# Reshaping a nanobody against an anti-sigma factor antagonist

Let us begin with the surface that the nanobody covered. On our target, an anti-sigma factor antagonist from Variovorax, it consisted of a largely hydrophobic helical stretch and a neighbouring loop, with charged residues around the edges.

Here is the target sequence: MEISSQTEGTHVLVINLREDNLDASNVAEFKETVLALIQPYAHVVLDLTGVKFIDSSGLGAMILCLRQLNARQGDIRLCNLSVTVLALFELMRMNRVFNIHSSREAAVASFG

And here is the starting nanobody: QVQLAESGGGLVQAGGSLRLSCAASGRIGPNYAMGWFRQAPGKERDFVAGILWSSGSTYYADSVKGRFTITRDNYKNTLYLQMDSLKPEDTAVYYCKGVDVNAATLDISEVWGQGTLVTVSS

Modelled complex:
């Protein structure tokens, strides 16, 4: 699984998932890596460019990240969802759970 | 505008099976997603199962996984929910939901059916 990260501005961690999917086949590695990366941060952007499919396991892992950040008054915000992934999110009411932006720049800027 | 009509609800004994149908009238676009929700008396409407229309990828709530199967028929524009090993806890009004996303604008439209009652007796 390829995951890259970088800090934008002073305090926003941007994580790029460089996989076609986030599902049961790779979700354990995603959780282990991403939960460790976010520990020193309150403000995280997850860039989903290139992700074509997320199953219920992948969605659960994203919710776990959100819950951990919210416990310390932070947030994880999403950008660059494919239209297929966005339709899934709308079906499952995940647009009411996550802050979703059309671009990386908009997601980073949303933290102020 | 897509319109949804559910059918197939009824009374069934625990351990039994039912098949729900949701007929969609109108055009289903390539980015359409459909699913089933249910609402028991005094509770909020909960997700049951969903499907991405073009790919056929399926999603299930943990409480129904292994017992329920969501499918679709692209030719008939019909969504199905096969419900096996039914329990009294599955008693609810079952709603079909459709979601369409415009790829260019990211505008979203959703539509609900009127619901069909499923009662599972012990």
């Amino acid at each position: 699984m390829e995951i890259s990260s970088q800090t934008e501005g002073t305090h926003v961690l941007v994580i790029n998932l460089r996989e076609d999917n986030l599902d049961a086949s790779n979700v354990a590695e995603f959780k282990e890596t991403v939960l460790a990366l976010i520990q020193p941060y309150a403000h995280v952007v997850l860039d989903l460019t290139g992700v074509k499919f997320i199953d219920s396991s992948g969605l659960g892992a994203m919710i776990l990240c959100l819950r951990q950040l919210n416990a310390r008054q932070g947030d994880i915000r999403l950008c660059n969802l494919s239209v297929t992934v966005l339709a899934l999110f709308e079906l499952m009411r995940m647009n009411r759970v996550f802050n979703i932006h059309s671009s990386r720049e908009a997601a980073v800027a949303s933290f102020g | 505008q897509v319109q949804l009509a559910e059918s197939g609800g009824g009374l069934v004994q625990a351990g039994g099976s039912l098949r729900l149908s949701c007929a969609a009238s109108g055009r289903i676009g390539p980015n359409y997603a459909m699913g089933w929700f249910r609402q028991a008396p005094g509770k909020e409407r909960d997700f049951v199962a969903g499907i991405l229309w073009s790919s056929g990828s399926t999603y299930y709530a943990d409480s129904v996984k292994g017992r329920f199967t969501i499918t679709r028929d692209n030719y008939k524009n019909t969504l199905y929910l096969q419900m096996d090993s039914l329990k009294p806890e599955d008693t609810a009004v079952y709603y079909c939901k459709g979601v369409d996303v415009n790829a260019a604008t990211l505008d979203i439209s959703e539509v609900w059916g009127q619901g069909t009652l499923v009662t599972v007796s012990s």

Every structure and binding outcome you will meet was computed, and nothing was measured. Residues are numbered sequentially along each chain, without an antibody numbering scheme.

At the start, the nanobody's CDR1 and CDR3 loops lay along the target helix from V83 to L91, while its framework residues F37 and F47 met target L91 and M92. CDR2 spanned the helix and the target loop from F53 to D55. Each trial modified the best design so far, which we will call the parent sequence, and was compared with it.

## Trial 1: N to G at position 31

Replacing N with G at position 31, in CDR1, made predicted affinity far lower. The asparagine had rested against target V83, and the variant could not be placed reliably on the target. Glycine removes the side chain and frees the backbone, and either effect may have mattered. N31 stayed.

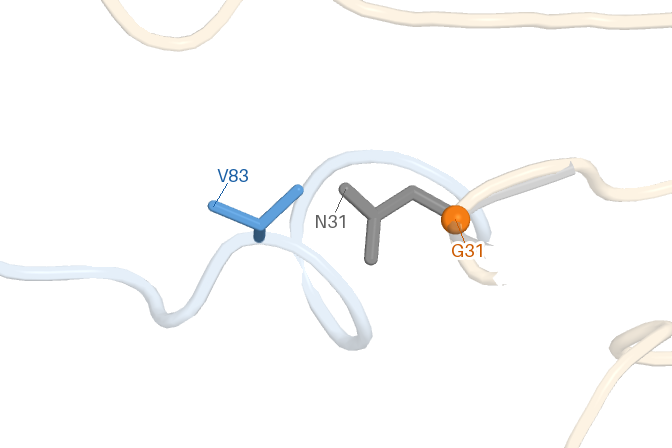
N to G at position 31 is overlaid on the parent pose near target V83, with the old side chain in gray, the new in orange and target residues in blue. Dashes in these pictures mark polar contacts in a single prediction; the discussion ignores those that don't recur across predictions.

## Trial 2: G to E at position 50

With G to E at position 50, in CDR2, computed binding went down sharply. The glycine had only grazed target L91, and no dependable binding arrangement emerged for glutamate. Plausibly there was little room for a side chain beside this hydrophobic helix, let alone a charged one. The replacement was dropped.

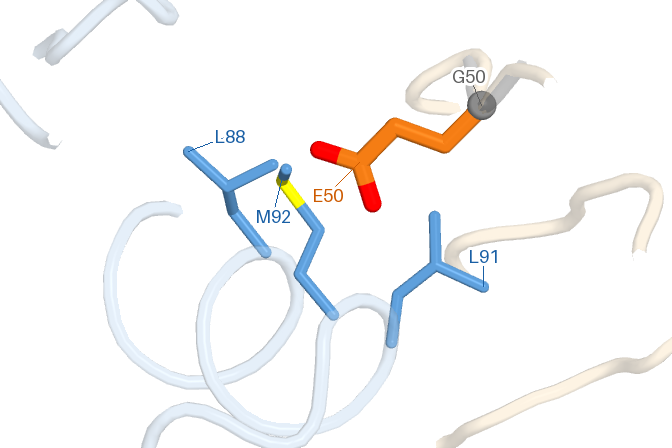
G to E at position 50 is laid onto the parent pose beside target L88, L91 and M92.

## Trial 3: S to F at position 57, V to Y at position 99

Next came S to F at position 57 with V to Y at position 99, and the modelled interaction got much weaker. In CDR2, S57 had touched target F53, while V99 in CDR3 had sat against target E90 and L91. The variant's placement was uncertain. Either new ring might have crowded the interface, and neither was kept.

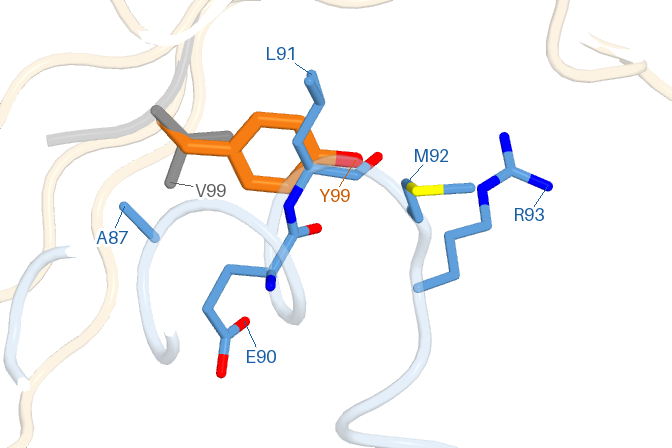
V to Y at position 99 is superimposed on the parent pose with target A87, E90, L91, M92 and R93.

## Trial 4: S to W at position 55

Replacing S with W at position 55, in CDR2, made predicted affinity far higher. The serine had made no consistent contact, whereas tryptophan lay against target F53. A broad aromatic ring can cover an exposed phenylalanine, which probably contributed.

The interface also adjusted elsewhere. Binder N31 gained a hydrogen bond to target T84, binder L52 reached target F53, and binder Y59 met target S56. In CDR3, A103 and L106 lost their packing against target V83 and L86, respectively. This variant became the parent sequence.

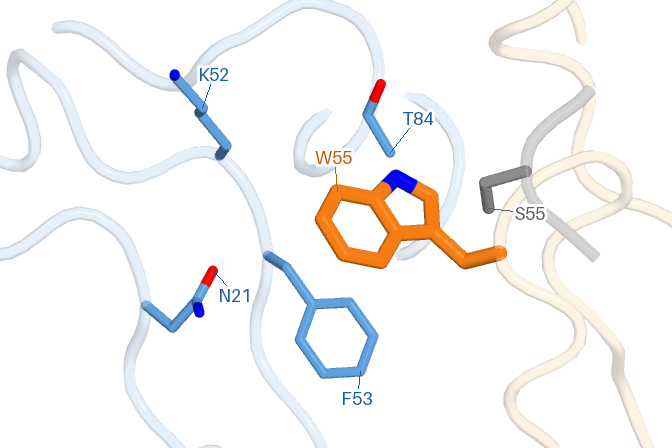
S to W at position 55 is shown with target N21, K52, F53 and T84.

## Trial 5: G to S at position 50, T to D at position 58

When G to S at position 50 was combined with T to D at position 58, computed binding fell steeply. Of these CDR2 residues, G50 had just brushed target L91 and T58 had lacked a regular partner. No trustworthy complex emerged. Even serine may have been too large at position 50, although the new aspartate could also have been responsible. Both were discarded.

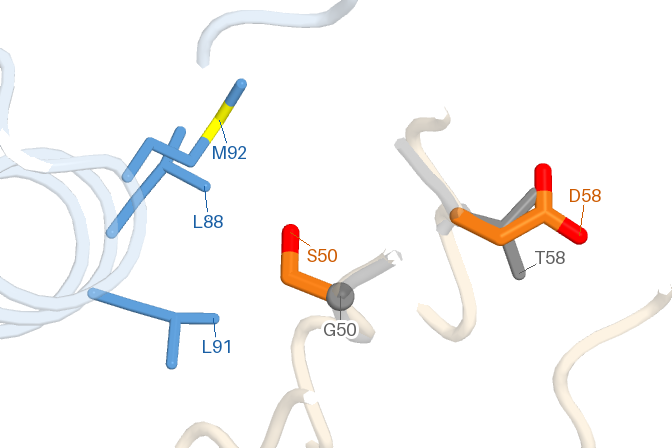
G to S at position 50 and T to D at position 58 are overlaid on the parent pose near target L88, L91 and M92.

## Trial 6: Y to M at position 59, V to A at position 101

Y to M at position 59, together with V to A at position 101, left the modelled interaction much weaker. In CDR2, methionine preserved the tyrosine's packing against target D55, S56, L88 and M92 and added target L59, but the hydrogen bond to the backbone of target I54 disappeared. In CDR3, alanine still met target L86 and A87 but fell short of V83.

Binder A103 and L106 regained their earlier contacts, evidently without compensating. Either the missing hydrogen bond or the shorter side chain could explain the result, and the parent sequence stood.

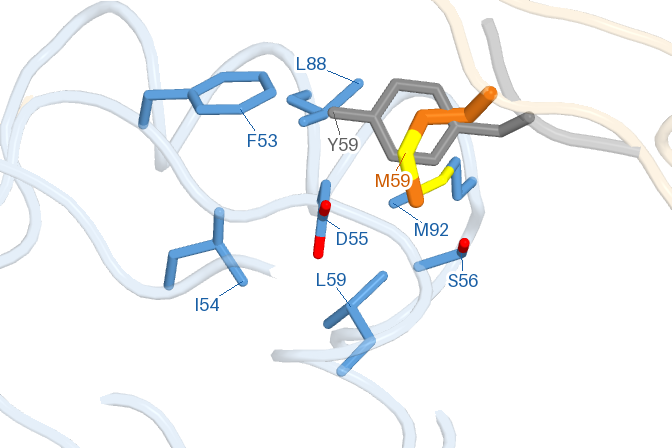
Y to M at position 59 appears among target F53, I54, D55, S56, L59, L88 and M92.

## Trial 7: L to E at position 52, W to F at position 55

After L to E at position 52 and W to F at position 55, predicted affinity was lower. Phenylalanine still met target F53. Binder L52, also in CDR2, had touched target F53, T84 and L88, but glutamate retained only T84. A carboxylate probably suited those oily neighbours poorly, though the smaller ring at position 55 may have cost something too. The pair was set aside.

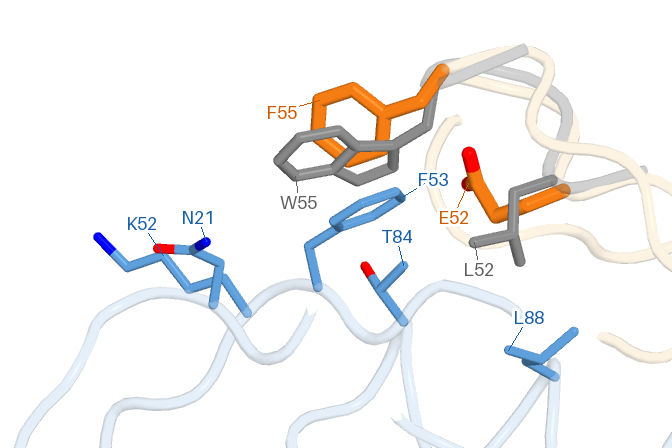
L to E at position 52 and W to F at position 55 are shown with target N21, K52, F53, T84 and L88.

## Trial 8: A to V at position 33, V to A at position 99

A to V at position 33 and V to A at position 99 sent computed binding far down. Both original residues, in CDR1 and CDR3 respectively, had contacted target A87 and L91, with binder V99 also meeting target E90. The variant found no convincing position. Since the exchange conserved total side-chain volume, where that volume sat seems to have mattered. Neither replacement was retained.

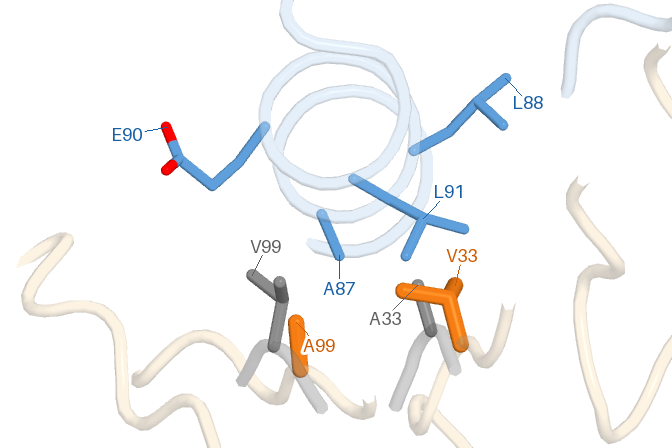
A to V at position 33 and V to A at position 99 are drawn beside target A87, L88, E90 and L91.

## Trial 9: L to G at position 52

With L to G at position 52, the modelled interaction got weaker. Glycine kept none of the leucine's contacts with target F53, T84 and L88. Binder W55 now touched target T84, while binder N31 lost its hydrogen bond to that residue. As with the glutamate variant, this suggested a role for a hydrophobic bridge between the target's loop and helix. L52 remained.

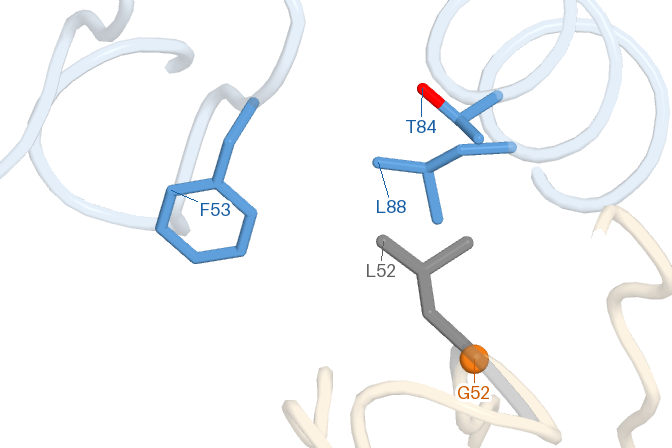
L to G at position 52 is shown with target F53, T84 and L88.

## Trial 10: A to P at position 104

With A to P at position 104, in CDR3, computed binding went up. Neither residue made lasting contact with the target, so the contacts did not explain the gain. Proline restricts the backbone and might have steadied the loop. P104 joined W55 in the parent sequence.

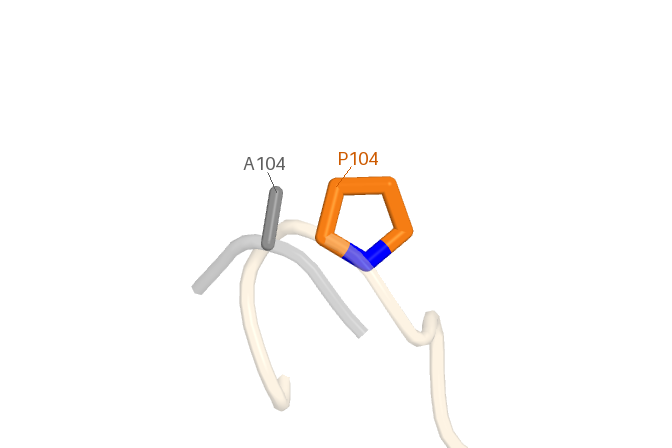
A to P at position 104 is shown with no target residue near enough to draw.

## Trial 11: Y to A at position 59

Y to A at position 59 gave a much lower predicted affinity. Alanine still touched target M92, but lost target D55, S56 and L88, along with the hydrogen bond to the I54 backbone. Binder W55 also left target F53, and binder N31 lost its hydrogen bond to target T84.

A new hydrogen bond from the backbone of binder Y60 to target S56 did not make up for this. The tyrosine, which stayed, apparently helped seat the surrounding interface.

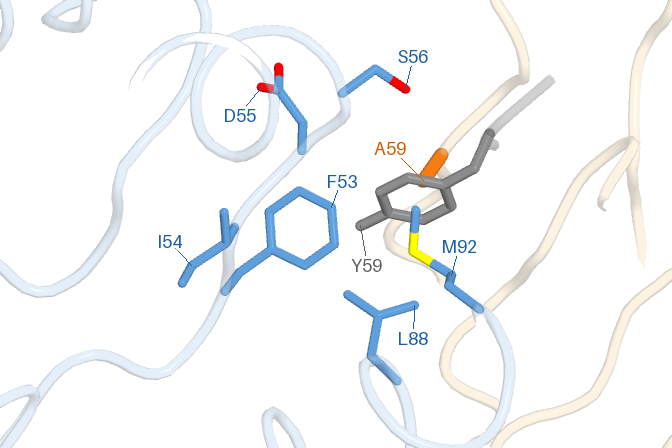
Y to A at position 59 is drawn with target F53, I54, D55, S56, L88 and M92.

## Trial 12: W to G at position 55

Changing W to G at position 55 weakened the modelled interaction. This position's contact with target F53 vanished, and nothing took its place. Serine and glycine had now both failed to engage that ring, whereas tryptophan and phenylalanine reached it, which supported a role for aromatic packing. W55 was kept.

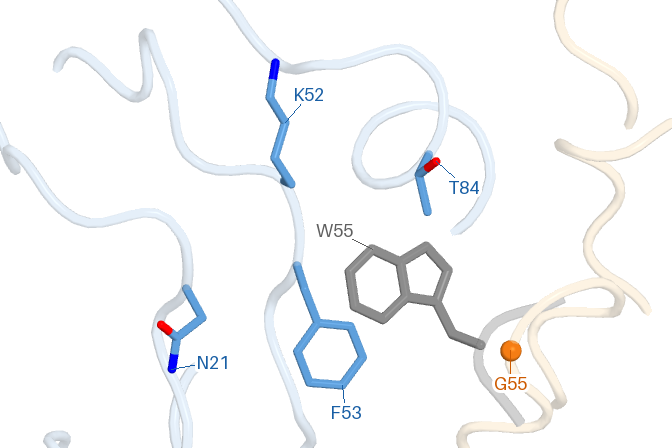
W to G at position 55 appears beside target N21, K52, F53 and T84.

## Trial 13: V to F at position 99, I to V at position 108

Following V to F at position 99 and I to V at position 108, computed binding dropped a long way. In CDR3, V99 had fitted against target A87, E90 and L91, and I108 against target L86 and E90. The variant had no reliable orientation. As in trial 3, a ring at position 99 may have been too bulky, but neither trial isolated it. The parent sequence was unchanged.

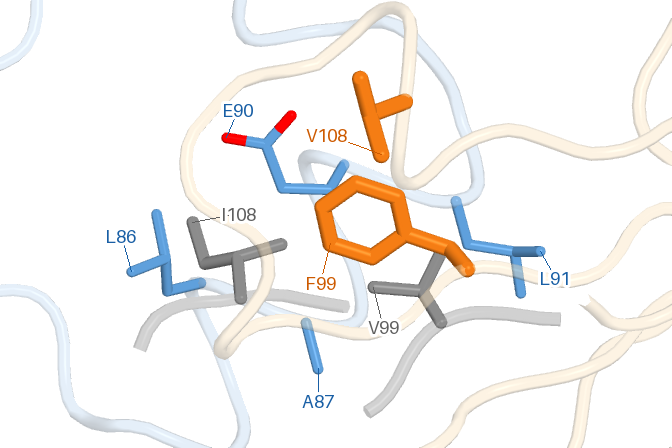
V to F at position 99 and I to V at position 108 are shown with target L86, A87, E90 and L91.

## Trial 14: A to L at position 33, S to H at position 57

For A to L at position 33 plus S to H at position 57, predicted affinity was far lower. Binder A33 had nestled against target A87 and L91, and binder S57 against target F53. No credible complex was predicted. Both replacements added bulk where small residues already reached the target, so crowding at either site was plausible. Neither went forward.

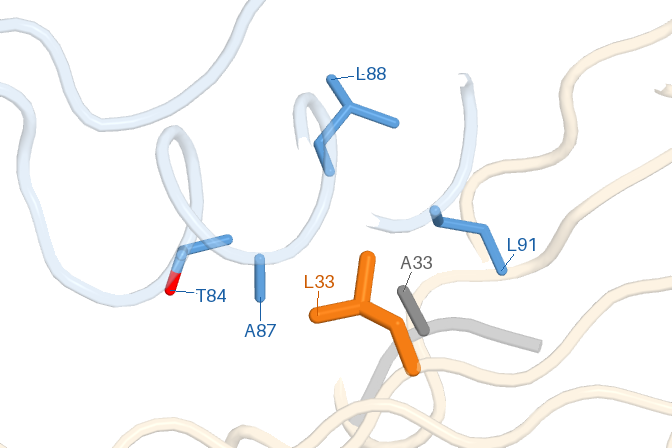
A to L at position 33 is drawn near target T84, A87, L88 and L91.

## Trial 15: N to V at position 31, G to R at position 50

N to V at position 31 came with G to R at position 50, and the modelled interaction became far weaker. The binding geometry was left unresolved. Valine could not supply the asparagine's side-chain hydrogen bonding near target T84, and arginine put a long, charged group where glycine had skimmed target L91. Either might have done the damage, and both were dropped.

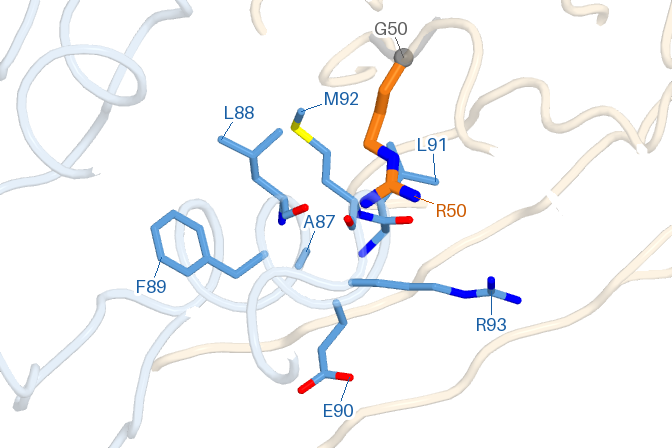
G to R at position 50 is laid onto the parent pose alongside target residues A87 through R93.

## Trial 16: I to L at position 51, L to K at position 106

I to L at position 51 came with L to K at position 106, and the modelled interaction became stronger. Position 51, in CDR2, only grazed target L91 before and after. In CDR3, L106 had scarcely reached target V83 and L86, whereas lysine packed against L86 and hydrogen-bonded to the backbone of target L81.

Lysine's hydrocarbon stem and polar tip seem suited to this edge of the site, although its effect was not separated from that of binder L51. Both replacements were carried forward.

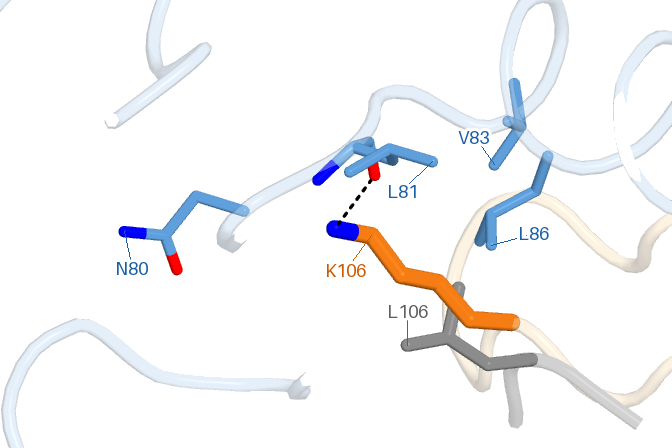
L to K at position 106 is shown with target N80, L81, V83 and L86.

## The resulting design

The best design overall combined L51, W55, P104 and K106. Its predicted affinity was far higher than that of the starting nanobody, and its interface was modelled with confidence.

Here is its sequence: QVQLAESGGGLVQAGGSLRLSCAASGRIGPNYAMGWFRQAPGKERDFVAGLLWSWGSTYYADSVKGRFTITRDNYKNTLYLQMDSLKPEDTAVYYCKGVDVNAPTKDISEVWGQGTLVTVSS

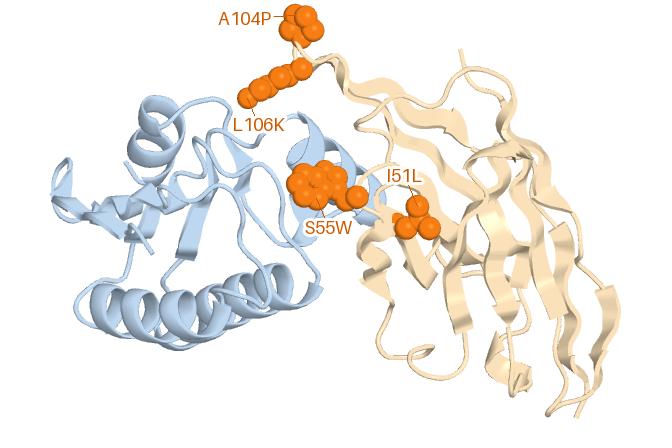
The whole final complex is shown with the target in pale blue, the binder in pale orange and side chains that differ from the start as orange spheres.

## What this target wants from a binder

Around target F53 and L88, the predictions favored substantial hydrophobic side chains from CDR2: tryptophan at position 55, leucine at 52 bridging loop and helix, and tyrosine at 59, which also hydrogen-bonded to the target backbone.

Against target A87 and L91, they favored compact binder residues, namely A33, G50 and V99, with V101 further along the helix. Much of that evidence came from paired replacements, so the individual preferences are less certain. Toward the start of the helix, they favored binder N31 and, in combination with L51, K106, each offering a hydrogen bond. Proline at binder position 104 helped without a steady contact.

What should you avoid? The predictions argued against adding bulk at binder positions 33, 50 and 99, placing charge at 50 or probably 52, and stripping the side chains from 31, 52, 55 and 59.